Researcher: The target is a cellulose binding domain-containing protein from Streptosporangiaceae: APSTQYQFYVIARDAAGNSSPPSGAVTFTTTSGGTGGGCSAAYKVTNSWQGNFQGEVTVQNTGTKATAGWTVKWTFPNGQKITTMWNGTYTQSGGDVTVKNAGYNGTLQPGASALLGFQATWTGTNGLPTGVTCTAS

The starting nanobody, numbered sequentially, is: QVQLQESGGGLVQAGGSLRLSCKASGISVSGSNVTWYRQAPGKERELVALIEYEGYTYTVDSVKGRFTISRDNVQNTVYLEMNNLKPEDTAVYYCNALDIRRQKFYWGQGTQVTVSS

Co-folded model of the target and the binder:
Amino acid sequence: APSTQYQFYVIARDAAGNSSPPSGAVTFTTTSGGTGGGCSAAYKVTNSWQGNFQGEVTVQNTGTKATAGWTVKWTFPNGQKITTMWNGTYTQSGGDVTVKNAGYNGTLQPGASALLGFQATWTGTNGLPTGVTCTAS
Amino acid sequence: QVQLQESGGGLVQAGGSLRLSCKASGISVSGSNVTWYRQAPGKERELVALIEYEGYTYTVDSVKGRFTISRDNVQNTVYLEMNNLKPEDTAVYYCNALDIRRQKFYWGQGTQVTVSS
């Protein structure tokens, strides 16, 4: 069954200026219904500034067999536009985004994960996608 | 025209050291968030270290204590000092800058680091 969990990252400093790991992430997890197994995808915004943000999507094989590849889809609600991506290959039409695995991270053993990252623009509001789906092949 | 140029890569024996440079032109490193990523063949590109324009730094656990990120505003350059190198550090290293004023990301072309055992 799909589940949704939201976290967000804040890069924090102590009073002496020392860095610390991010304090949270916004996640959204969806499990596809693929035969013999599925995958989940968790979308998160890792850093956000006025007009730009960086996000990550974690793809996990939730099934019992290795994947041959994976596809993640989501819809941006606020006109966000991807400008670059790594560890995945994207297309975007309006708010609709499709991401396919890169040439090196499509095979995931059961329980294994891939992590793609992207940079994107936004204006007004940087709302989270309402539907993230993952399909393993 | 904005350009980031990485340098300082090369072949080094395990246990050795290298310092990578990300020299910027057309933007100021003092007004930028700069991140080092690396990508080994057949592996995903991954974050290694970052420095924000305010001076805040972060280094991932796998290289903490061995890699240090720093910035020289006079030379307009961000450095990645890499010590006690291991074969698993072999990768192409890329710098990425978010220019806060222009609100744009820029990437360098990468520099190869090869650590032999």
């Amino acid at each position: 069954a799909p589940s949704t969990q939201y976290q967000f990252y804040v890069i924090a400093r102590d009073a002496a200026g020392n860095s610390s790991p991010p304090s949270g992430a916004v996640t959204f997890t969806t499990t596809s219904g693929g035969t013999g197994g599925g995958c989940s995808a968790a979308y998160k915004v890792t850093n956000s500034w006025q007009g730009n943000f960086q996000g990550e999507v974690t793809v996990q094989n939730t099934g019992t067999k290795a994947t041959a590849g994976w596809t993640v889809k989501w819809t941006f609600p606020n006109g966000q536009k991807i400008t670059t991506m790594w560890n995945g290959t994207y297309t975007q039409s309006g708010g609709d985004v499709t991401v396919k695995n890169a040439g090196y991270n499509g095979t995931l053993q059961p329980g294994a994960s891939a992590l793609l990252g992207f940079q994107a623009t936004w204006t007004g509001t940087n709302g989270l996608p309402t539907g993230v789906t993952c399909t393993a092949s | 025209q904005v350009q980031l140029q990485e340098s300082g890569g090369g072949l080094v024996q395990a246990g050795g050291s290298l310092r990578l440079s990300c020299k910027a032109s057309g933007i100021s490193v003092s007004g930028s968030n700069v991140t080092w990523y690396r990508q080994a063949p057949g592996k995903e590109r991954e974050l290694v270290a970052l420095i924000e324009y305010e001076g805040y730094t972060y280094t991932v656990d796998s290289v903490k204590g061995r890699f240090t990120i720093s910035r020289d505003n006079v030379q307009n350059t961000v450095y990645l000092e890499m010590n006690n190198l291991k074969p698993e550090d072999t990768a192409v290293y890329y710098c990425n800058a978010l220019d806060i004023r222009r609100q744009k990301f820029y990437w360098g072309q990468g520099t190869q680091v090869t650590v032999s055992s």

Modeller: Every structure and effect on binding here is computed from a model of the interface, not measured.

Researcher: What do p.Tyr58Ser and p.Lys104Met do to the nanobody?

Modeller: They are predicted to diminish binding sharply. Tyr58 in CDR2 rests against target Pro21 and Pro22, a typical pairing of rings. Serine loses that contact and the pose shifts. Position 104 only grazes target Asn52 either way.

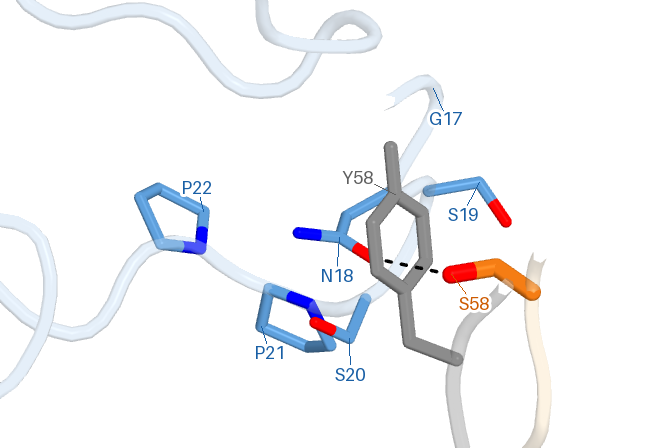
p.Tyr58Ser near target Ser19, Pro21 and Pro22, with the old side chain gray, the new orange and target residues blue. Only one of the repeated predictions is pictured each time, with dashes for its possible hydrogen bonds; only those that persist from model to model count as bonds in the text.

Researcher: And p.Tyr58Leu with p.Leu98Ile?

Modeller: Predicted affinity is lower. Leucine is hydrophobic but also loses the target prolines as the pose moves. In CDR3, Ile98 keeps leucine's packing against target Trp49, so position 58 is the likelier cause.

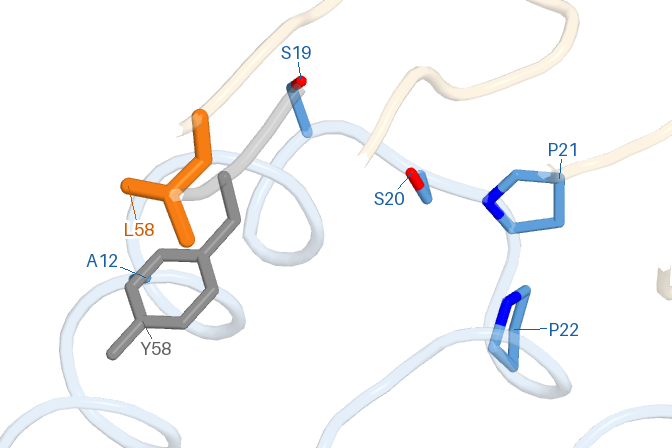
p.Tyr58Leu near target Pro21 and Pro22.

Researcher: What about p.Tyr56Arg and p.Gln103Arg?

Modeller: That mutant is a poorer predicted binder. Arg56 only brushes target Ser19, where tyrosine packs. Arg103 keeps the backbone hydrogen bond to target Asn52, but trades glutamine's bond to the target Gln50 backbone for packing. Either loss could matter.

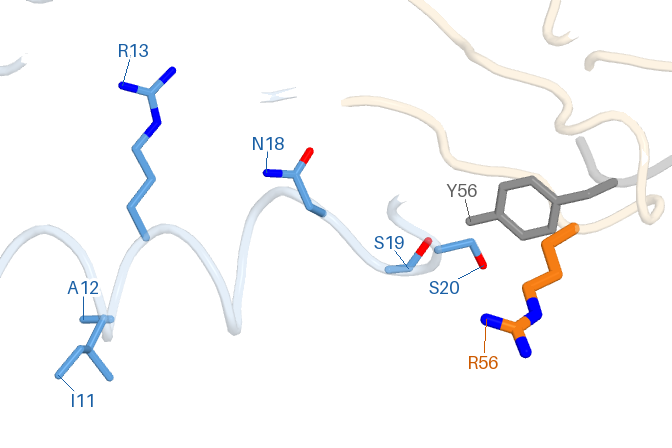
p.Tyr56Arg near target Ser19 and Ser20.

Researcher: How do p.Glu52Val and p.Tyr56Met fare?

Modeller: They are predicted to be severely damaging. Valine cannot make Glu52's salt bridge to target Arg13, and methionine removes the ring against target Ser19. The mutant has no reliable placement, so its contacts are unknown.

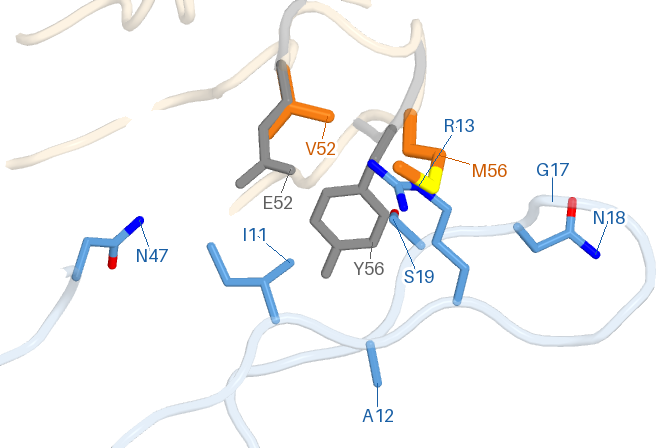
p.Glu52Val and p.Tyr56Met overlaid on the parent's pose, near target Arg13 and Ser19.

Researcher: Take p.Glu54Tyr with p.Tyr58Ile.

Modeller: Predicted affinity is much lower. Glu54 also pairs with target Arg13, whereas uncharged tyrosine merely grazes target Ala16. Ile58 loses the proline packing and the pose shifts, so both mutations may contribute.

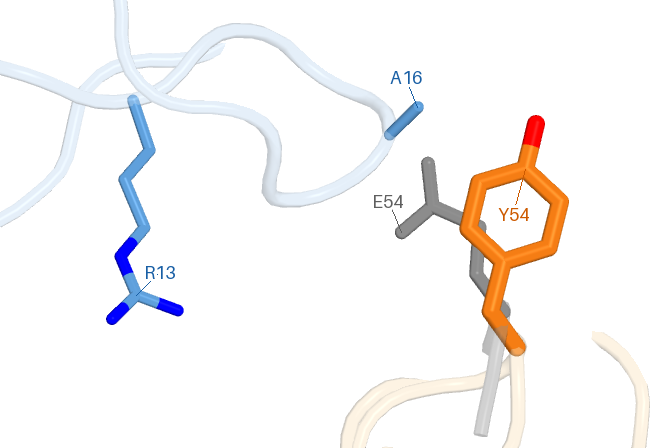
p.Glu54Tyr near target Arg13 and Ala16.

Researcher: What happens with p.Glu52Lys and p.Gln103Gly?

Modeller: They are predicted to boost binding, and this mutant becomes the parent. Lys52 gives up the salt bridge and just brushes target Asn18. Gly103 keeps the bond to target Asn52, which needs only backbone. In a shifted pose, Tyr58 packs against target Ala15 and Ile100 against target Trp49. That repositioning may explain the gain, but neither mutation can be credited alone.

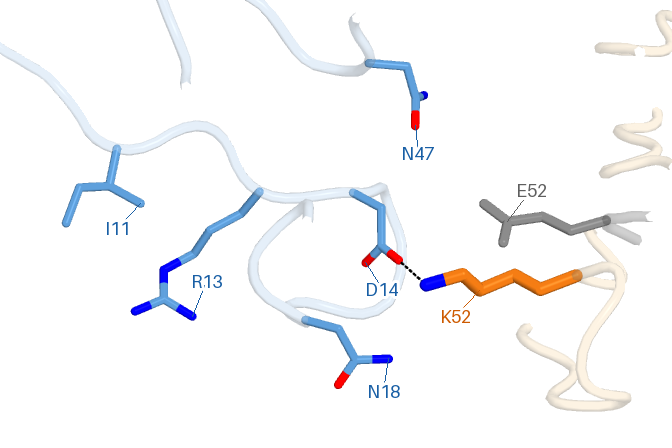
p.Glu52Lys near target Arg13, Asp14 and Asn18.

Researcher: Then p.Gly103Gln and p.Lys104Arg?

Modeller: This is a far poorer predicted binder. The restored glutamine adds packing against target Trp49 and Gln50, but Arg104 has no stable contact and Tyr58 leaves target Ala15. Glycine's small size or backbone freedom may suit this pose, though Arg104 could also be responsible.

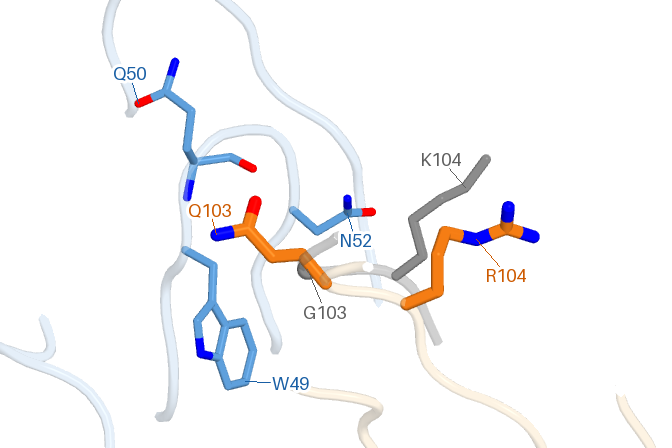
p.Gly103Gln and p.Lys104Arg near target Trp49, Gln50 and Asn52.

Researcher: What of p.Leu50Tyr with p.Arg102Gln?

Modeller: They are predicted to be tolerated, without gain, so the parent stays. Leu50 has no lasting contact, while the longer tyrosine reaches target Ala16 and Gly17, hydrogen bonding to the latter's backbone. Losing Tyr58's contact with target Ala15 may offset this. Gln102 only skims target Trp49 and Gln50.

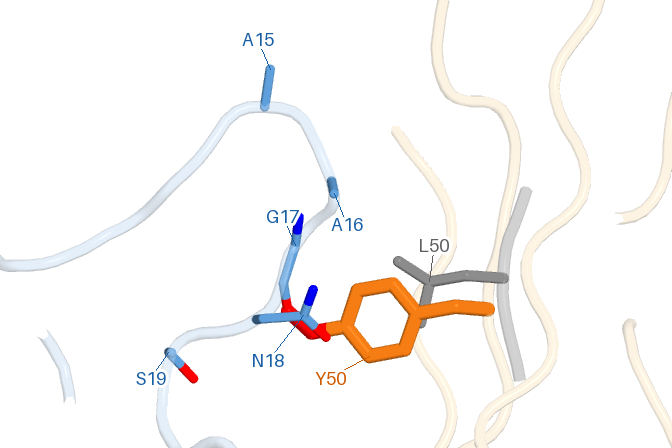
p.Leu50Tyr near target Ala15, Ala16 and Gly17.

Researcher: And p.Leu50Asp with p.Asn96Ala?

Modeller: Predicted affinity falls steeply. Neither residue at 50 holds the target, and alanine removes only Asn96's light touch on target Gln119. The pose shifts, but these contacts don't explain so large a loss.

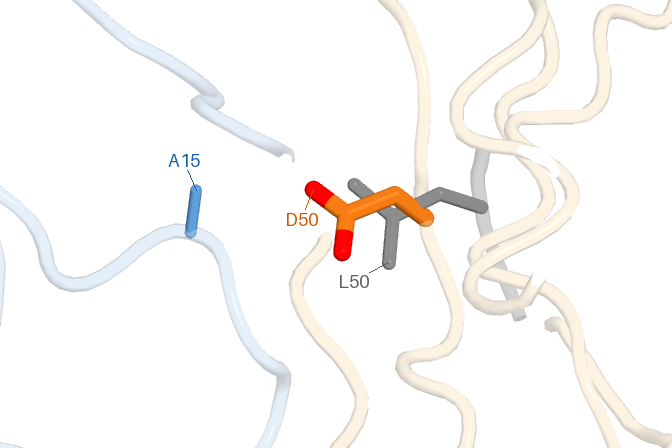
p.Leu50Asp near target Ala15.

Researcher: How about p.Lys52Tyr and p.Gly103Ser?

Modeller: The pair is predicted to be very damaging. In the parent, Lys52 brushes target Asn18 and Gly103 bonds to target Asn52. Serine could restrict the loop or tyrosine crowd its surroundings, but the modelled placement is too uncertain to tell.

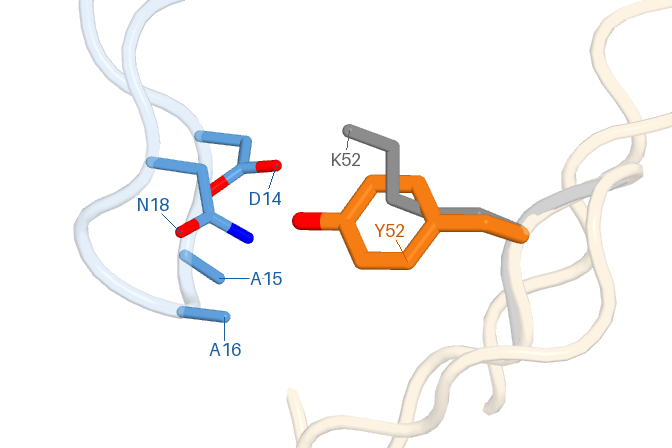
p.Lys52Tyr overlaid on the parent's pose, near target Asp14 and Asn18.

Researcher: What comes of p.Tyr58Arg and p.Ile100Arg?

Modeller: Predicted affinity is higher, making this the new parent. Arg100 packs against target Trp49, as isoleucine does, and adds a backbone hydrogen bond to it. Arginine's long chain and flat tip suit an aromatic face. Arg58 abandons tyrosine's contacts with target Ala15 and Ala16, so that patch appears dispensable here.

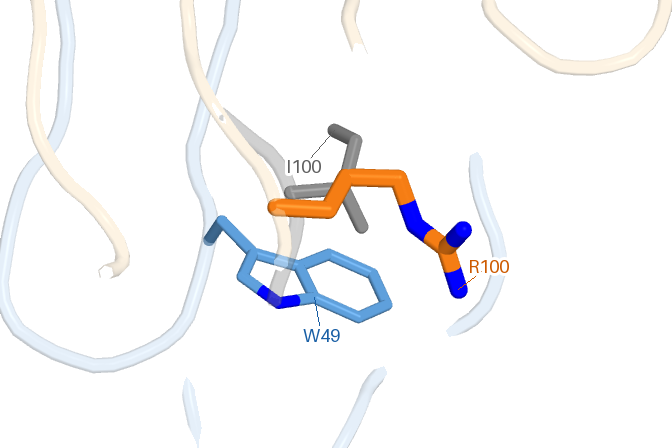
p.Ile100Arg near target Trp49, with the old binder overlaid on the new pose.

Researcher: Consider p.Tyr56Phe with p.Leu98Asp.

Modeller: They are predicted to diminish binding greatly. Neither ring at 56 engages the target. Asp98 still meets target Trp49 and bonds to target Asn47, but Arg100 loses its backbone bond and Trp107 its packing on target Gln119. A carboxylate probably suits the tryptophan's face poorly.

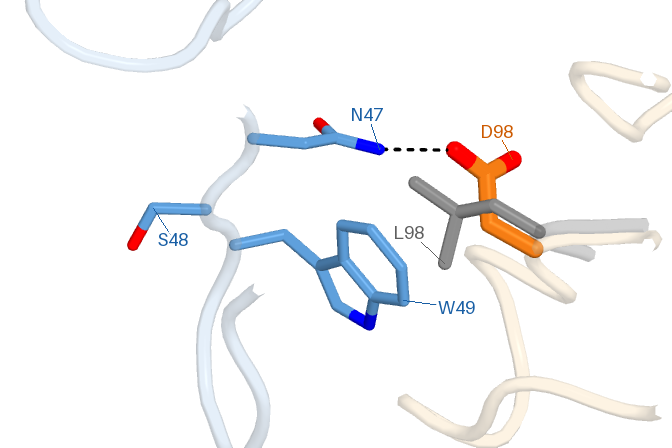
p.Leu98Asp near target Asn47 and Trp49.

Researcher: And p.Arg100Trp with p.Phe105Ser?

Modeller: The mutant is a much poorer predicted binder. Phe105 covers target Asn52, Phe53, Gln54 and Gln119, whereas serine offers only a hydrogen bond to Gln119. Trp100 packs against target Trp49 and Gln50, but the pose shifts and Trp107 loses its hold on target Gln119.

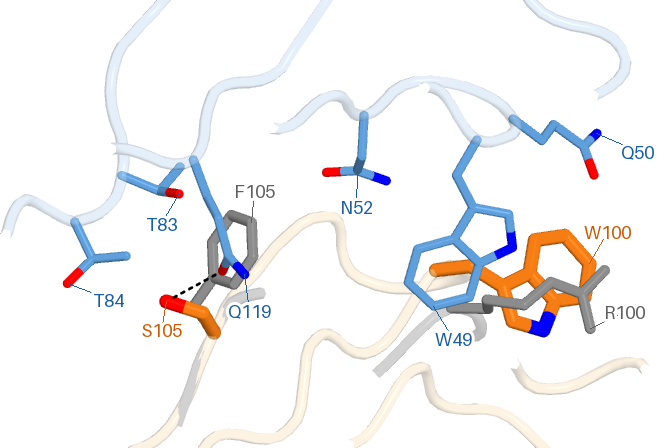
p.Arg100Trp and p.Phe105Ser near target Trp49, Asn52 and Gln119, with the old binder overlaid on the new pose.

Researcher: What if p.Arg100Trp comes with p.Lys104Asn?

Modeller: Predicted affinity is about unchanged, and the parent is kept. Trp100 packs against target Trp49 without arginine's backbone bond, while Asn104 gains a hydrogen bond to target Asn52. Since tryptophan is accommodated here, Ser105 probably causes the previous mutant's drop.

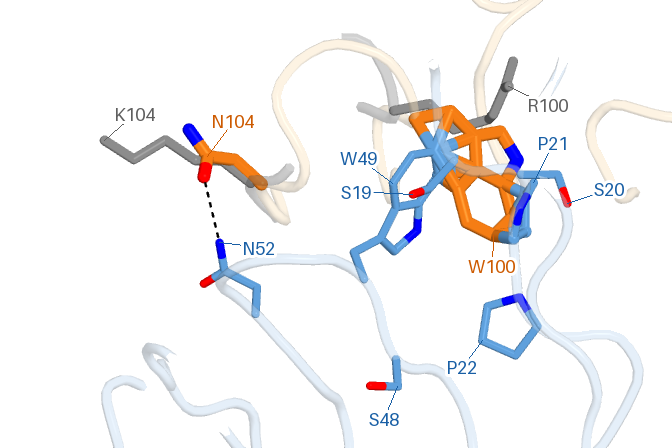
p.Arg100Trp and p.Lys104Asn near target Trp49 and Asn52.

Researcher: How do p.Leu98Arg and p.Phe105Leu do?

Modeller: They are predicted to be highly damaging, and no dependable pose emerges. A charge replaces the leucine against target Trp49, and the ring over target Asn52 to Gln54 disappears. Either could unseat CDR3.

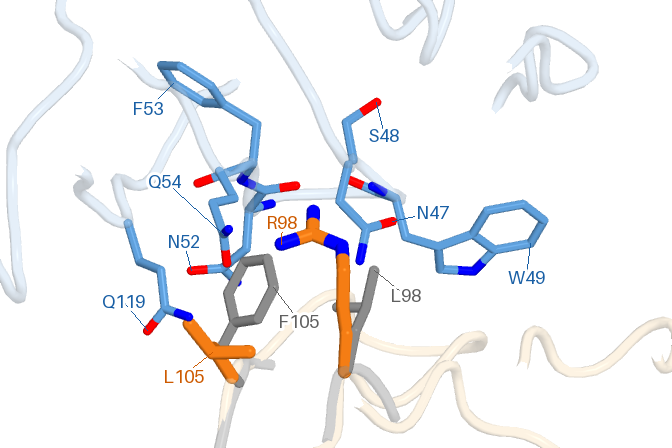
p.Leu98Arg and p.Phe105Leu overlaid on the parent's pose, near target Trp49, Asn52 and Gln54.

Researcher: What about p.Lys52Pro and p.Arg102Pro?

Modeller: Predicted affinity is lower. Position 52 stays off the target and 102 still grazes target Gln50, so their contacts explain little. Proline restricts the backbone, which may account for the shifted pose.

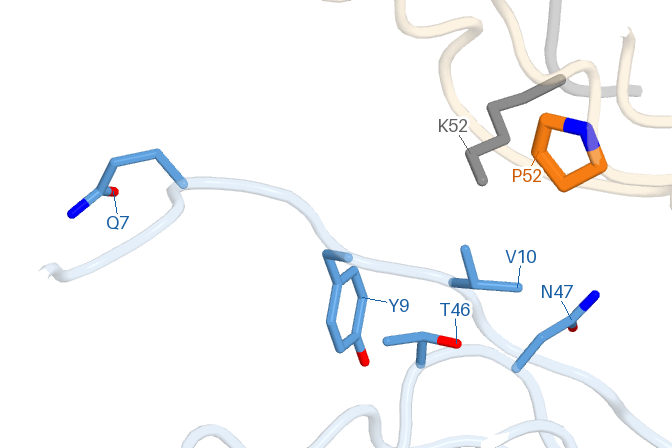
p.Lys52Pro near target Tyr9, Thr46 and Asn47.

Researcher: And p.Glu54Asp with p.Arg100Pro?

Modeller: They are predicted to diminish binding. Neither acid at 54 holds the target. Pro100 loses arginine's backbone bond and most of its packing against target Trp49, the likelier cause, and Trp107 stops packing on target Gln119.

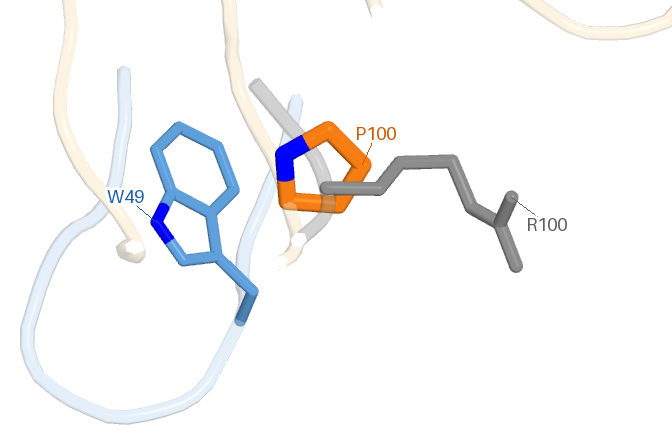
p.Arg100Pro near target Trp49.

Researcher: What do p.Tyr53Trp and p.Phe105Tyr give?

Modeller: They are predicted to be advantageous, and both are kept. The larger Trp53 in CDR2 reaches target Trp49, which Tyr53 does not, while Leu98 leaves it. Tyr105 retains phenylalanine's packing and adds a hydrogen bond to the target Gln54 backbone, plausibly through its hydroxyl. Arg100 also gains a backbone bond to target Gln50. The mutations' separate contributions are unknown.

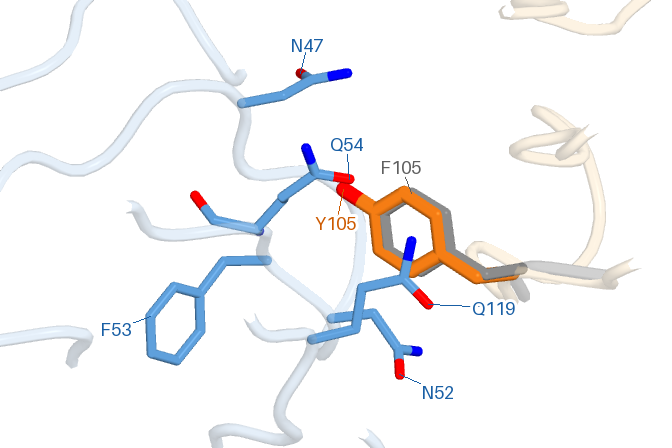
p.Phe105Tyr near target Asn52, Phe53, Gln54 and Gln119.

Researcher: Which design is best overall?

Modeller: That mutant, a far better predicted binder than the start, with a confidently modelled interface. It carries p.Glu52Lys, p.Tyr53Trp, p.Tyr58Arg, p.Ile100Arg, p.Gln103Gly and p.Phe105Tyr: QVQLQESGGGLVQAGGSLRLSCKASGISVSGSNVTWYRQAPGKERELVALIKWEGYTRTVDSVKGRFTISRDNVQNTVYLEMNNLKPEDTAVYYCNALDRRRGKYYWGQGTQVTVSS

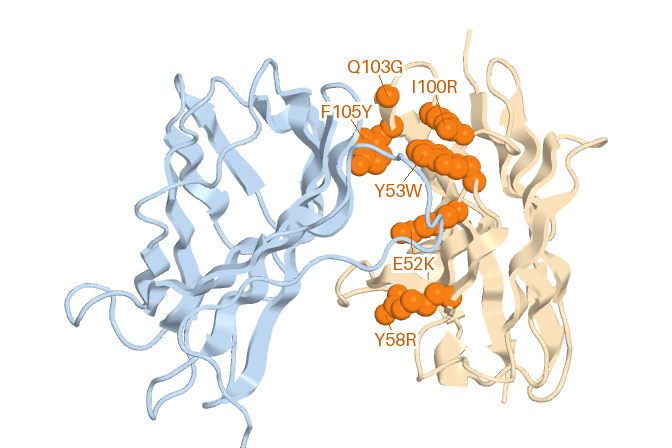
The final complex, target pale blue and binder pale orange, with side chains differing from the start as orange spheres.

Researcher: What does this target want from a binder?

Modeller: The predictions favor covering its exposed tryptophans and hydrogen bonding to the polar residues around them. Framework Tyr37, Arg45 and Trp107 pack against target Trp86, while Gln39 and Glu44 bond to target Tyr104 and Asn105, respectively. These positions are never varied, so their alternatives are unknown.

Against target Trp49, the predictions favor large side chains: tryptophan at binder position 53 and arginine, or possibly tryptophan, at 100. They favor glycine at 103, bonding to target Asn52, and an aromatic ring at 105, with tyrosine adding a hydrogen bond. The early contacts with target Arg13, Pro21 and Pro22 appear expendable once the pose changes.

They disfavor losing the ring at 105, putting a charge at 98, and placing proline in these loops, though each of those lessons rests on paired mutations.